The target is Protein UXT homolog from Mesangiospermae: MDGHVPEELRKWEELIDCKLKPSLVRATDERNKLFEQQKVVSDLRKNIENLQRNSITNMRTMVNIGSEVYLQAEVSDTRRIFVDIGYGFHVEFTWDEALKYLPSREELLARKIEECTQRIVHIKADIKWIYEVIRQLLNIPEDPYVEERVL

The starting design is a 78-residue minibinder: GLAYFLIPLRLLDDVSAEAVEKAAGSGKLRATLDLHFVDKSGEPKAVLFKNAEIVIDVDELKKNRESEVRIYFPAEPQ

Predicted complex (target, then binder):
Amino acid sequence: MDGHVPEELRKWEELIDCKLKPSLVRATDERNKLFEQQKVVSDLRKNIENLQRNSITNMRTMVNIGSEVYLQAEVSDTRRIFVDIGYGFHVEFTWDEALKYLPSREELLARKIEECTQRIVHIKADIKWIYEVIRQLLNIPEDPYVEERVL
Amino acid sequence: GLAYFLIPLRLLDDVSAEAVEKAAGSGKLRATLDLHFVDKSGEPKAVLFKNAEIVIDVDELKKNRESEVRIYFPAEPQ
């Protein structure tokens, strides 16, 4: 640069670097956290479905607490589970109640993920449009093999 | 994790509170166990809680001969 960068070019570059790219990173991180949460809920639902489908009965095992002193552990009824509903609070559910609750939580997360995805798409479109403005300001020919940096 | 269920632990009939005190002392004891659910035929199912961490209230166990522990459903590691 010969020290006379057009004011318009500097404005566009600042918008991308100081606002749009950081917002894209934050939105992408938020969506990734939502995906992780959704997987945890989905996996729990599947585990509960498997237990219910398999007609689970009791199981006895022994726990050694030292010096050959043993405790008997017996699981005779797993129909009551305690599910974290947020903020560390657990609610007691029957299996049927949990299997109704968990899908609704998955759907809520899916809607939040979609909202985040729409925000990401909007930011990427703005960045792509501004790069085209910058390319035209600099009179650079279009390169058909340019890798998209913001996908 | 996200959810748990409760399992009772019981002293065997011939184990005294004194034996428990000698073996485990008092307070909270951390231990692990493997838990397999079985079907009606007695066959273990593929759903396992391997190395499930439990916290045993030794004082409650000595007093009541029984204590409940939490078994958490696993976080799903890759």
């Amino acid at each position: 640069m010969d020290g006379h960068v057009p004011e318009e070019l500097r404005k566009w570059e600042e918008l991308i670097d100081c606002k749009l790219k950081p917002s894209l990173v934050r939105a992408t991180d938020e969506r990734n956290k939502l995906f992780e949460q959704q997987k945890v809920v989905s996996d729990l639902r599947k585990n509960i479905e498997n237990l219910q489908r398999n007609s689970i009965t009791n199981m006895r095992t022994m726990v050694n607490i030292g010096s050959e002193v043993y405790l008997q552990a017996e699981v005779s009824d797993t129909r009551r589970i305690f599910v974290d509903i947020g903020y560390g609070f657990h609610v007691e559910f029957t299996w049927d109640e949990a299997l109704k609750y968990l899908p609704s939580r998955e759907e809520l997360l899916a809607r939040k993920i979609e909202e985040c995805t729409q925000r990401i798409v909007h930011i990427k479109a703005d960045i792509k449009w501004i790069y085209e403005v910058i390319r035209q300001l600099l009179n650079i020919p279009e390169d058909p093999y340019v890798e998209e940096r913001v996908l | 994790g996200l959810a748990y269920f409760l399992i009772p632990l019981r002293l065997l009939d011939d184990v005294s509170a004194e034996a428990v005190e000698k073996a485990a002392g008092s307070g909270k004891l951390r231990a692990t166990l493997d838990l397999h659910f079985v079907d009606k035929s007695g066959e273990p199912k593929a759903v396992l809680f391997k190395n499930a961490e439990i916290v045993i209230d030794v004082d409650e166990l000595k007093k009541n001969r029984e204590s409940e522990v939490r078994i958490y459903f696993p976080a799903e590691p890759q």

All structures and binding outcomes here are computed predictions, not measurements.

Binder Leu6 rests on target Phe82, and binder Lys45 on target Asn54. Are arginine in place of Leu6 and leucine in place of Lys45 favourable for binding? Yes, the pair is predicted to be favourable, and this design becomes the parent for further edits. Arg6 keeps the contact despite the like charge of target Arg80 nearby, and Leu45 meets target Ile56. That hydrophobic pairing may explain the gain, though neither edit is tested alone.

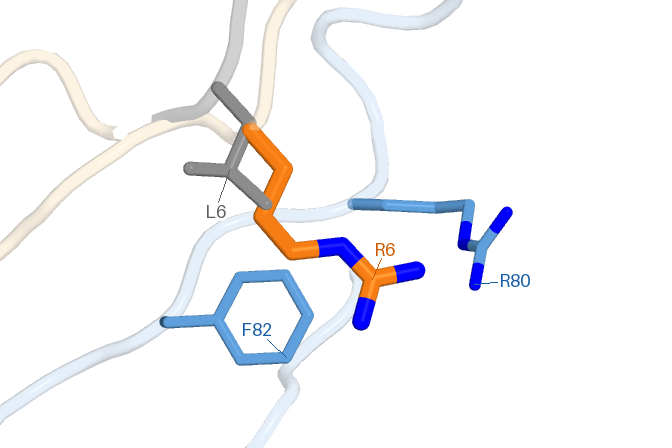
Arginine in place of binder Leu6 near target Arg80 and Phe82, with the old side chain gray, the new one orange and target residues blue. Dashes in these pictures mark polar contacts in a single prediction; some don't hold up in repeat predictions, and the text doesn't count them.

Binder Phe5 lies against target Val75, Thr78 and Ile81, while binder Ala31 has no steady partner. Do glutamine in place of Phe5 and lysine in place of Ala31 improve on the parent? No, the prediction is roughly equal, and the parent stays. Gln5 keeps target Ile81 and hydrogen-bonds to the target backbone at Arg80, as Lys31 does at Asn64. These bonds may offset the lost aromatic packing.

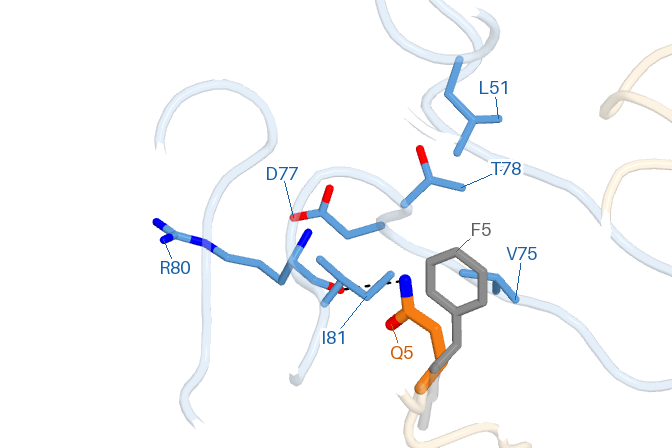
Glutamine in place of binder Phe5, near target Val75, Thr78, Arg80 and Ile81.

Binder Leu11 and Tyr72 only graze target Leu71 and His90, respectively. Is the interaction likely to be reinforced by phenylalanine in place of Leu11 and tryptophan in place of Tyr72? No, it is predicted to stay as it is, and neither edit is kept. Both larger side chains settle against those partners, but binder Phe49 loses target Asn47 and Leu51, perhaps cancelling any benefit.

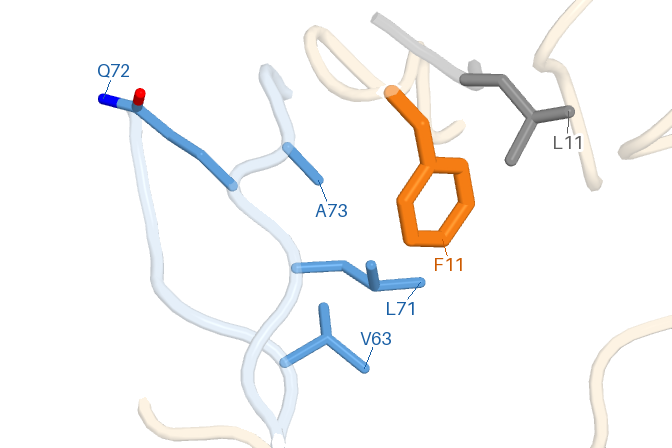
Phenylalanine in place of binder Leu11 near target Leu71, with the old binder laid onto the new pose.

Binder Ala3 sits against target Leu44 and Val83, and binder Leu29 against target Ile65. Do threonine in place of Ala3 and alanine in place of Leu29 compromise recognition? Yes, predicted recognition suffers badly, so the parent stands. No reliable pose emerges to show new contacts. A branched, polar threonine may fit poorly in alanine's hydrophobic niche, but this round cannot separate the edits.

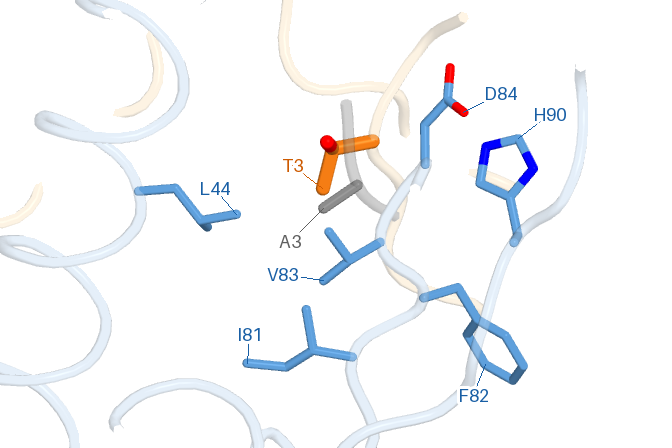
Threonine in place of binder Ala3, near target Leu44 and Val83.

Binder Val15, in a loop, brushes target Val69, while binder Leu29 touches target Ile65. Is isoleucine in place of both Val15 and Leu29 a favourable change? It is neutral in the prediction and is not carried forward. Each isoleucine reproduces the earlier contact, as might be expected of exchanges between similar hydrophobic side chains.

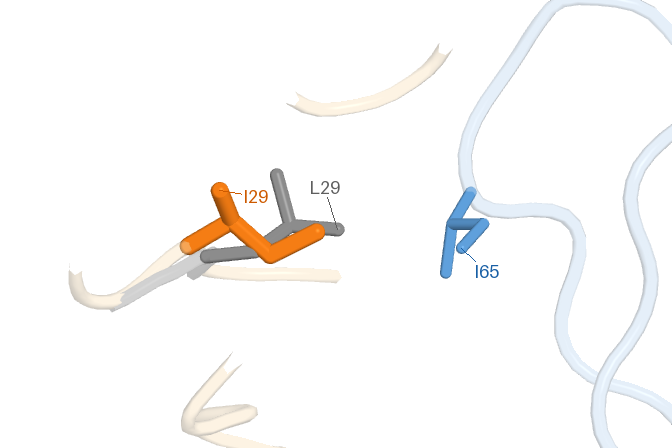
Isoleucine in place of binder Leu29, beside target Ile65.

Ile7, on the binder's first strand, contacts target Glu74 and Val75, while binder Ala31 lacks a steady contact. Do valine in place of Ile7 and lysine in place of Ala31 improve on the parent? Yes, an improvement is predicted, and both edits enter the parent. Val7 keeps those partners and adds target Ala73, while Lys31 skims target Val63 and Asn64. The smaller valine may let the strand sit more snugly, though lysine could also contribute.

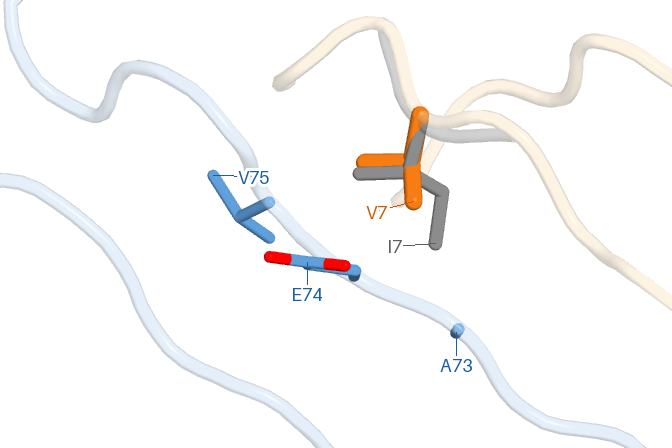
Valine in place of binder Ile7, near target Ala73, Glu74 and Val75.

Binder Leu2 nestles against target Val40, Val41 and Leu44 and shares a backbone hydrogen bond with target Asp84. Binder Phe5 covers target Val75, Thr78 and Ile81. Are phenylalanine in place of Leu2 and alanine in place of Phe5 likely to reinforce the interaction? No, it is predicted to be severely undermined, and both are dropped. The complex cannot be modelled with confidence. Crowding at position 2 and a cavity at position 5 are both plausible causes.

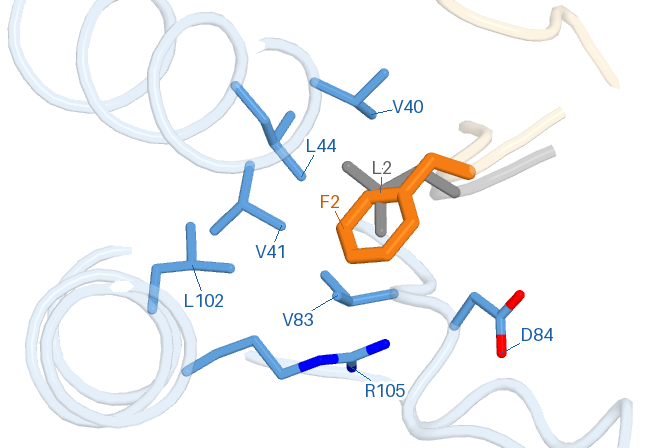
Phenylalanine in place of binder Leu2, near target Val40, Val41, Leu44 and Asp84.

Binder Ala3 touches target Leu44 and Val83, and binder Phe49 meets a target helix at Asn47 and Leu51. Do leucine in place of Ala3 and isoleucine in place of Phe49 compromise recognition? Yes, computed recognition is far worse, and the parent is retained. Leu3 additionally reaches target Ile81, Tyr101 and Leu102, but binder Leu2 loses target Val40 and Val41, and Ile49 has no steady partner. Extra bulk at position 3 may displace its neighbour, and losing the ring at 49 may add to the cost.

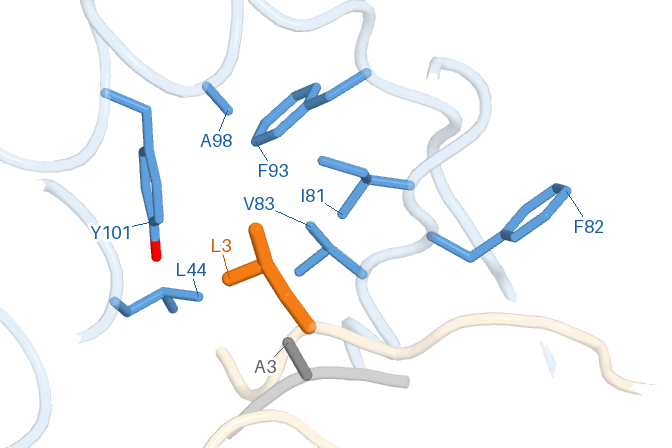
Leucine in place of binder Ala3, near target Leu44, Ile81, Val83 and Tyr101.

Binder Leu45 leans on target Ile56, and binder Tyr72 just reaches target His90. Is glutamine in place of both Leu45 and Tyr72 favourable for binding? It is predicted to be neither favourable nor harmful, so the parent stays. Neither glutamine holds a steady contact, which suggests that both original contacts are dispensable and cautions against crediting Leu45 for the first round's gain.

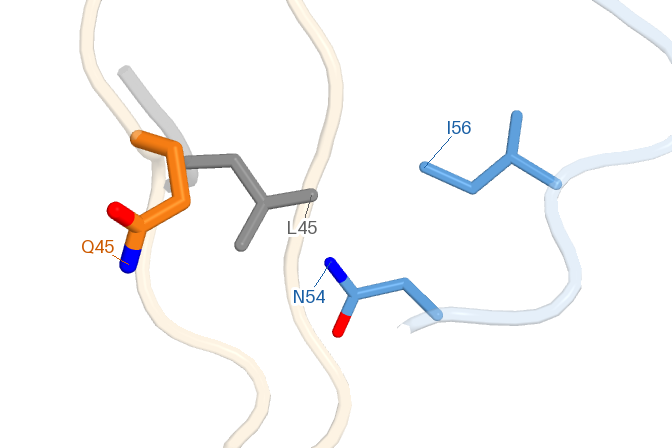
Glutamine in place of binder Leu45, near target Asn54 and Ile56.

Binder Phe37 lies among target Leu51, Ile56 and Met59, and binder Pro74 touches target Val40. Do tyrosine in place of Phe37 and leucine in place of Pro74 improve on the parent? No, they are a large predicted step backward and are discarded. Without a trustworthy pose, the cause is uncertain. A hydroxyl may be hard to bury in that hydrophobic patch, or the binder's loop may need proline's rigidity.

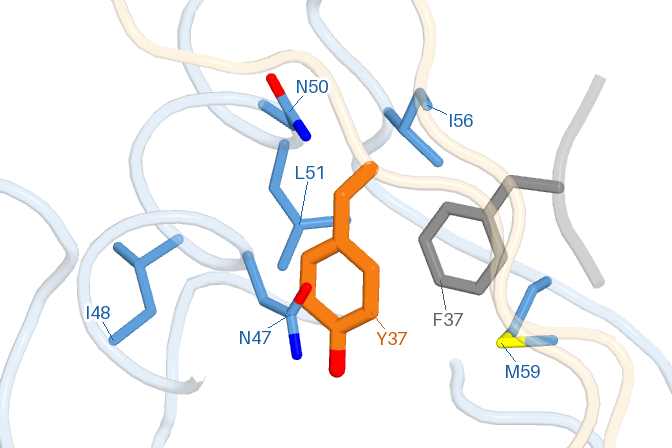
Tyrosine in place of binder Phe37 near target Leu51, Ile56 and Met59, with the variant laid onto the parent's pose.

Binder Tyr4 pairs its backbone with target Phe82 and lies against that residue and target His90. Binder Phe49 contacts target Asn47 and Leu51. Are phenylalanine in place of Tyr4 and asparagine in place of Phe49 likely to reinforce the interaction? No, the modelled interaction is greatly weakened, and the parent stands. No dependable pose is found. Trading a ring for a small polar amide at 49 is the more drastic edit, though the missing tyrosine hydroxyl could also matter.

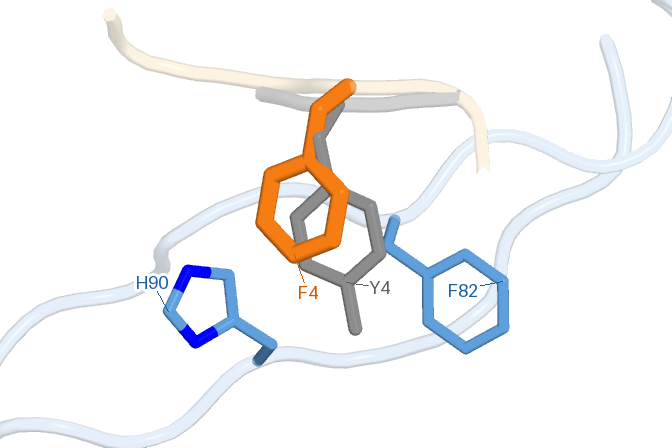
Phenylalanine in place of binder Tyr4, beside target Phe82 and His90.

Binder Arg6 rests on target Phe82 near target Arg80, and binder Leu29 on target Ile65. Do lysine in place of Arg6 and methionine in place of Leu29 compromise recognition? No, predicted recognition is essentially unaffected, and the parent is unchanged. Both replacements preserve the packing, probably because they also offer long nonpolar stretches. A new salt bridge between binder Arg10 and target Glu74 brings no evident net gain.

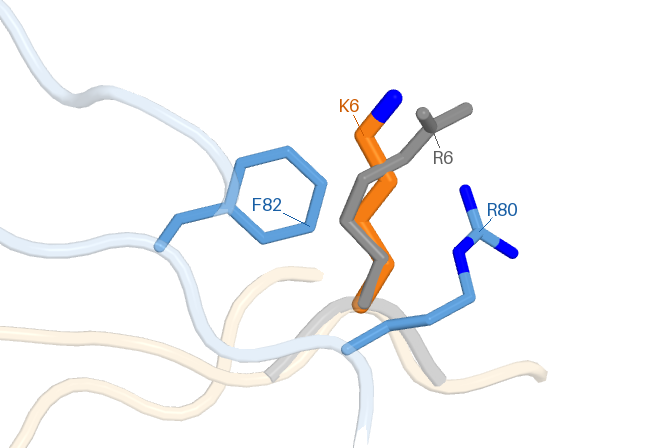
Lysine in place of binder Arg6, near target Arg80 and Phe82.

Binder Phe5 sits on target Val75, Thr78 and Ile81, while binder Asp13 has no steady partner. Are glutamine in place of Phe5 and glutamate in place of Asp13 favourable? No, they are predicted to be strongly unfavourable and are not kept. The pose shifts, Gln5 only grazes its surroundings, and Glu13 finds no lasting contact. Glutamine was tolerated earlier, with a different parent and companion edit, when it hydrogen-bonded to the target backbone. Here the ring's loss may go uncompensated.

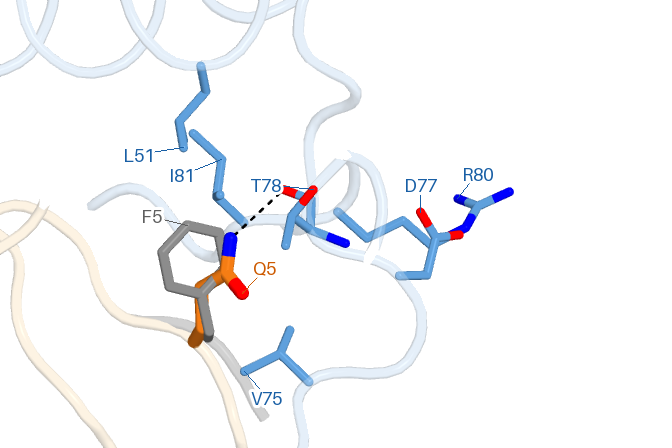
Glutamine in place of binder Phe5, near target Val75, Asp77, Thr78, Arg80 and Ile81.

Binder Leu45 touches target Ile56, and Leu61, in the binder's second helix, touches target Leu71. Do arginine in place of Leu45 and tyrosine in place of Leu61 improve on the parent? No, the prediction is far worse, and the parent remains. Neither new residue holds a contact, and binder Pro8 loses its backbone hydrogen bond to target Glu74. Since glutamine was tolerated at 45, the added charge or tyrosine's bulk seems a likelier cause than losing Leu45's contact.

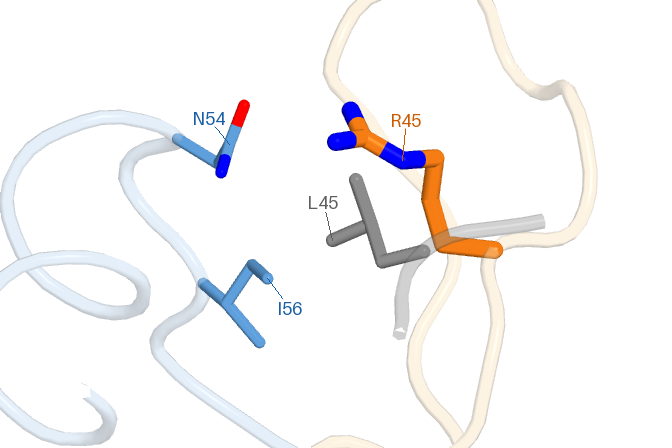
Arginine in place of binder Leu45, near target Asn54 and Ile56.

Binder Pro8 shares a backbone hydrogen bond with target Glu74, while Ala17, in the binder's first helix, makes no steady target contact. Are lysine in place of Pro8 and valine in place of Ala17 likely to reinforce the interaction? Yes, reinforcement is predicted, and both join the parent. Lys8 keeps the bond, and Val17 still has no partner. Elsewhere, binder Ala24 gains target Ile65, and binder Val47 gains target Asn47. Removing proline may relax the strand, but the edited residues' contacts do not explain the gain.

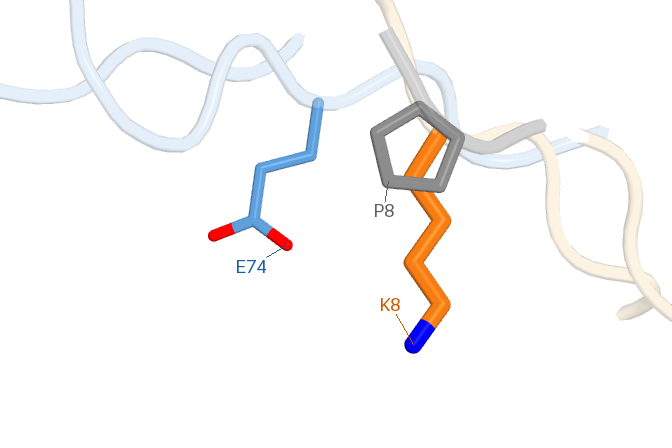
Lysine in place of binder Pro8, beside target Glu74.

Binder Phe37 now rests on target Met59, and binder Val47 on target Asn47, Asn50 and Leu51. Do leucine in place of Phe37 and alanine in place of Val47 compromise recognition? No, computed recognition is about the same, and the parent stays. Ala47 makes only glancing contact, but binder Leu37 and Phe49 both reach target Leu51, so repacking may make up for the losses.

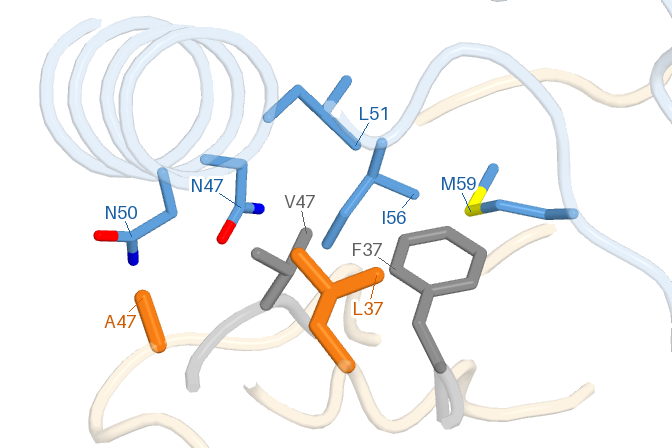
Leucine in place of binder Phe37 and alanine in place of binder Val47, near target Asn47, Asn50, Leu51 and Met59.

Binder Arg6 still lies on target Phe82 close to target Arg80, and binder Leu29 on target Ile65. Are tyrosine in place of Arg6 and glutamine in place of Leu29 favourable? The predicted effect is neutral, and neither is adopted. Tyr6 keeps the packing without the like charge, while Gln29 loses its contact. Either the effects cancel or both positions are tolerant.

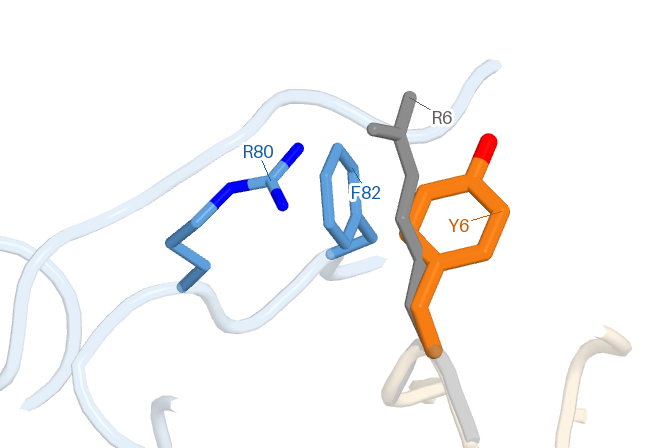
Tyrosine in place of binder Arg6, near target Arg80 and Phe82.

The best design carries Arg6, Val7, Lys8, Val17, Lys31 and Leu45, has a confidently modelled interface, and is predicted to bind far better than the start: GLAYFRVKLRLLDDVSVEAVEKAAGSGKLRKTLDLHFVDKSGEPLAVLFKNAEIVIDVDELKKNRESEVRIYFPAEPQ

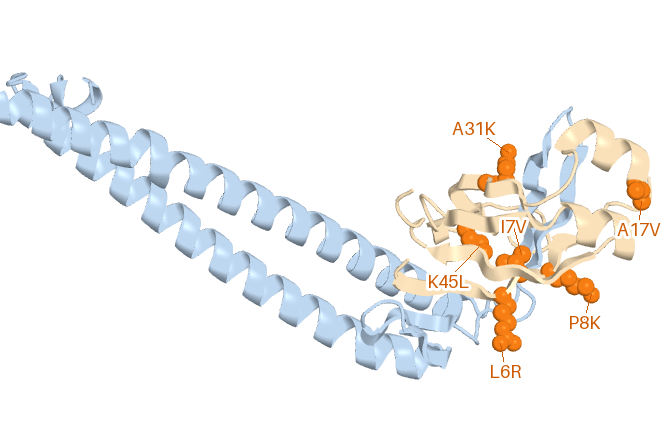
The final complex, with the target pale blue, the binder pale orange and side chains that differ from the start as orange spheres.

The predictions favour a binder whose first strand pairs backbone to backbone with target Asp84, Phe82, Glu74 and Gln72, through positions 2, 4, 8 and 10. Along that strand, they favour leucine at 2 against the target helix, a small alanine at 3, tyrosine at 4 and phenylalanine at 5. Position 6 accepts varied side chains able to cover target Phe82, while valine at 7 and lysine at 8 each belong to an improving pair of edits.

Beyond the strand, the predictions favour hydrophobic binder residues: phenylalanine or leucine at 37, phenylalanine at 49, leucine at 61 and proline at 74. Positions 29, 45 and 72 are more forgiving, and each tolerates glutamine. The edits to avoid, all judged only in pairs, are larger side chains at 2 or 3, loss of the hydroxyl at 4 or the ring at 5 or 49, alanine at 29, tyrosine at 37 or 61, arginine at 45 and leucine at 74.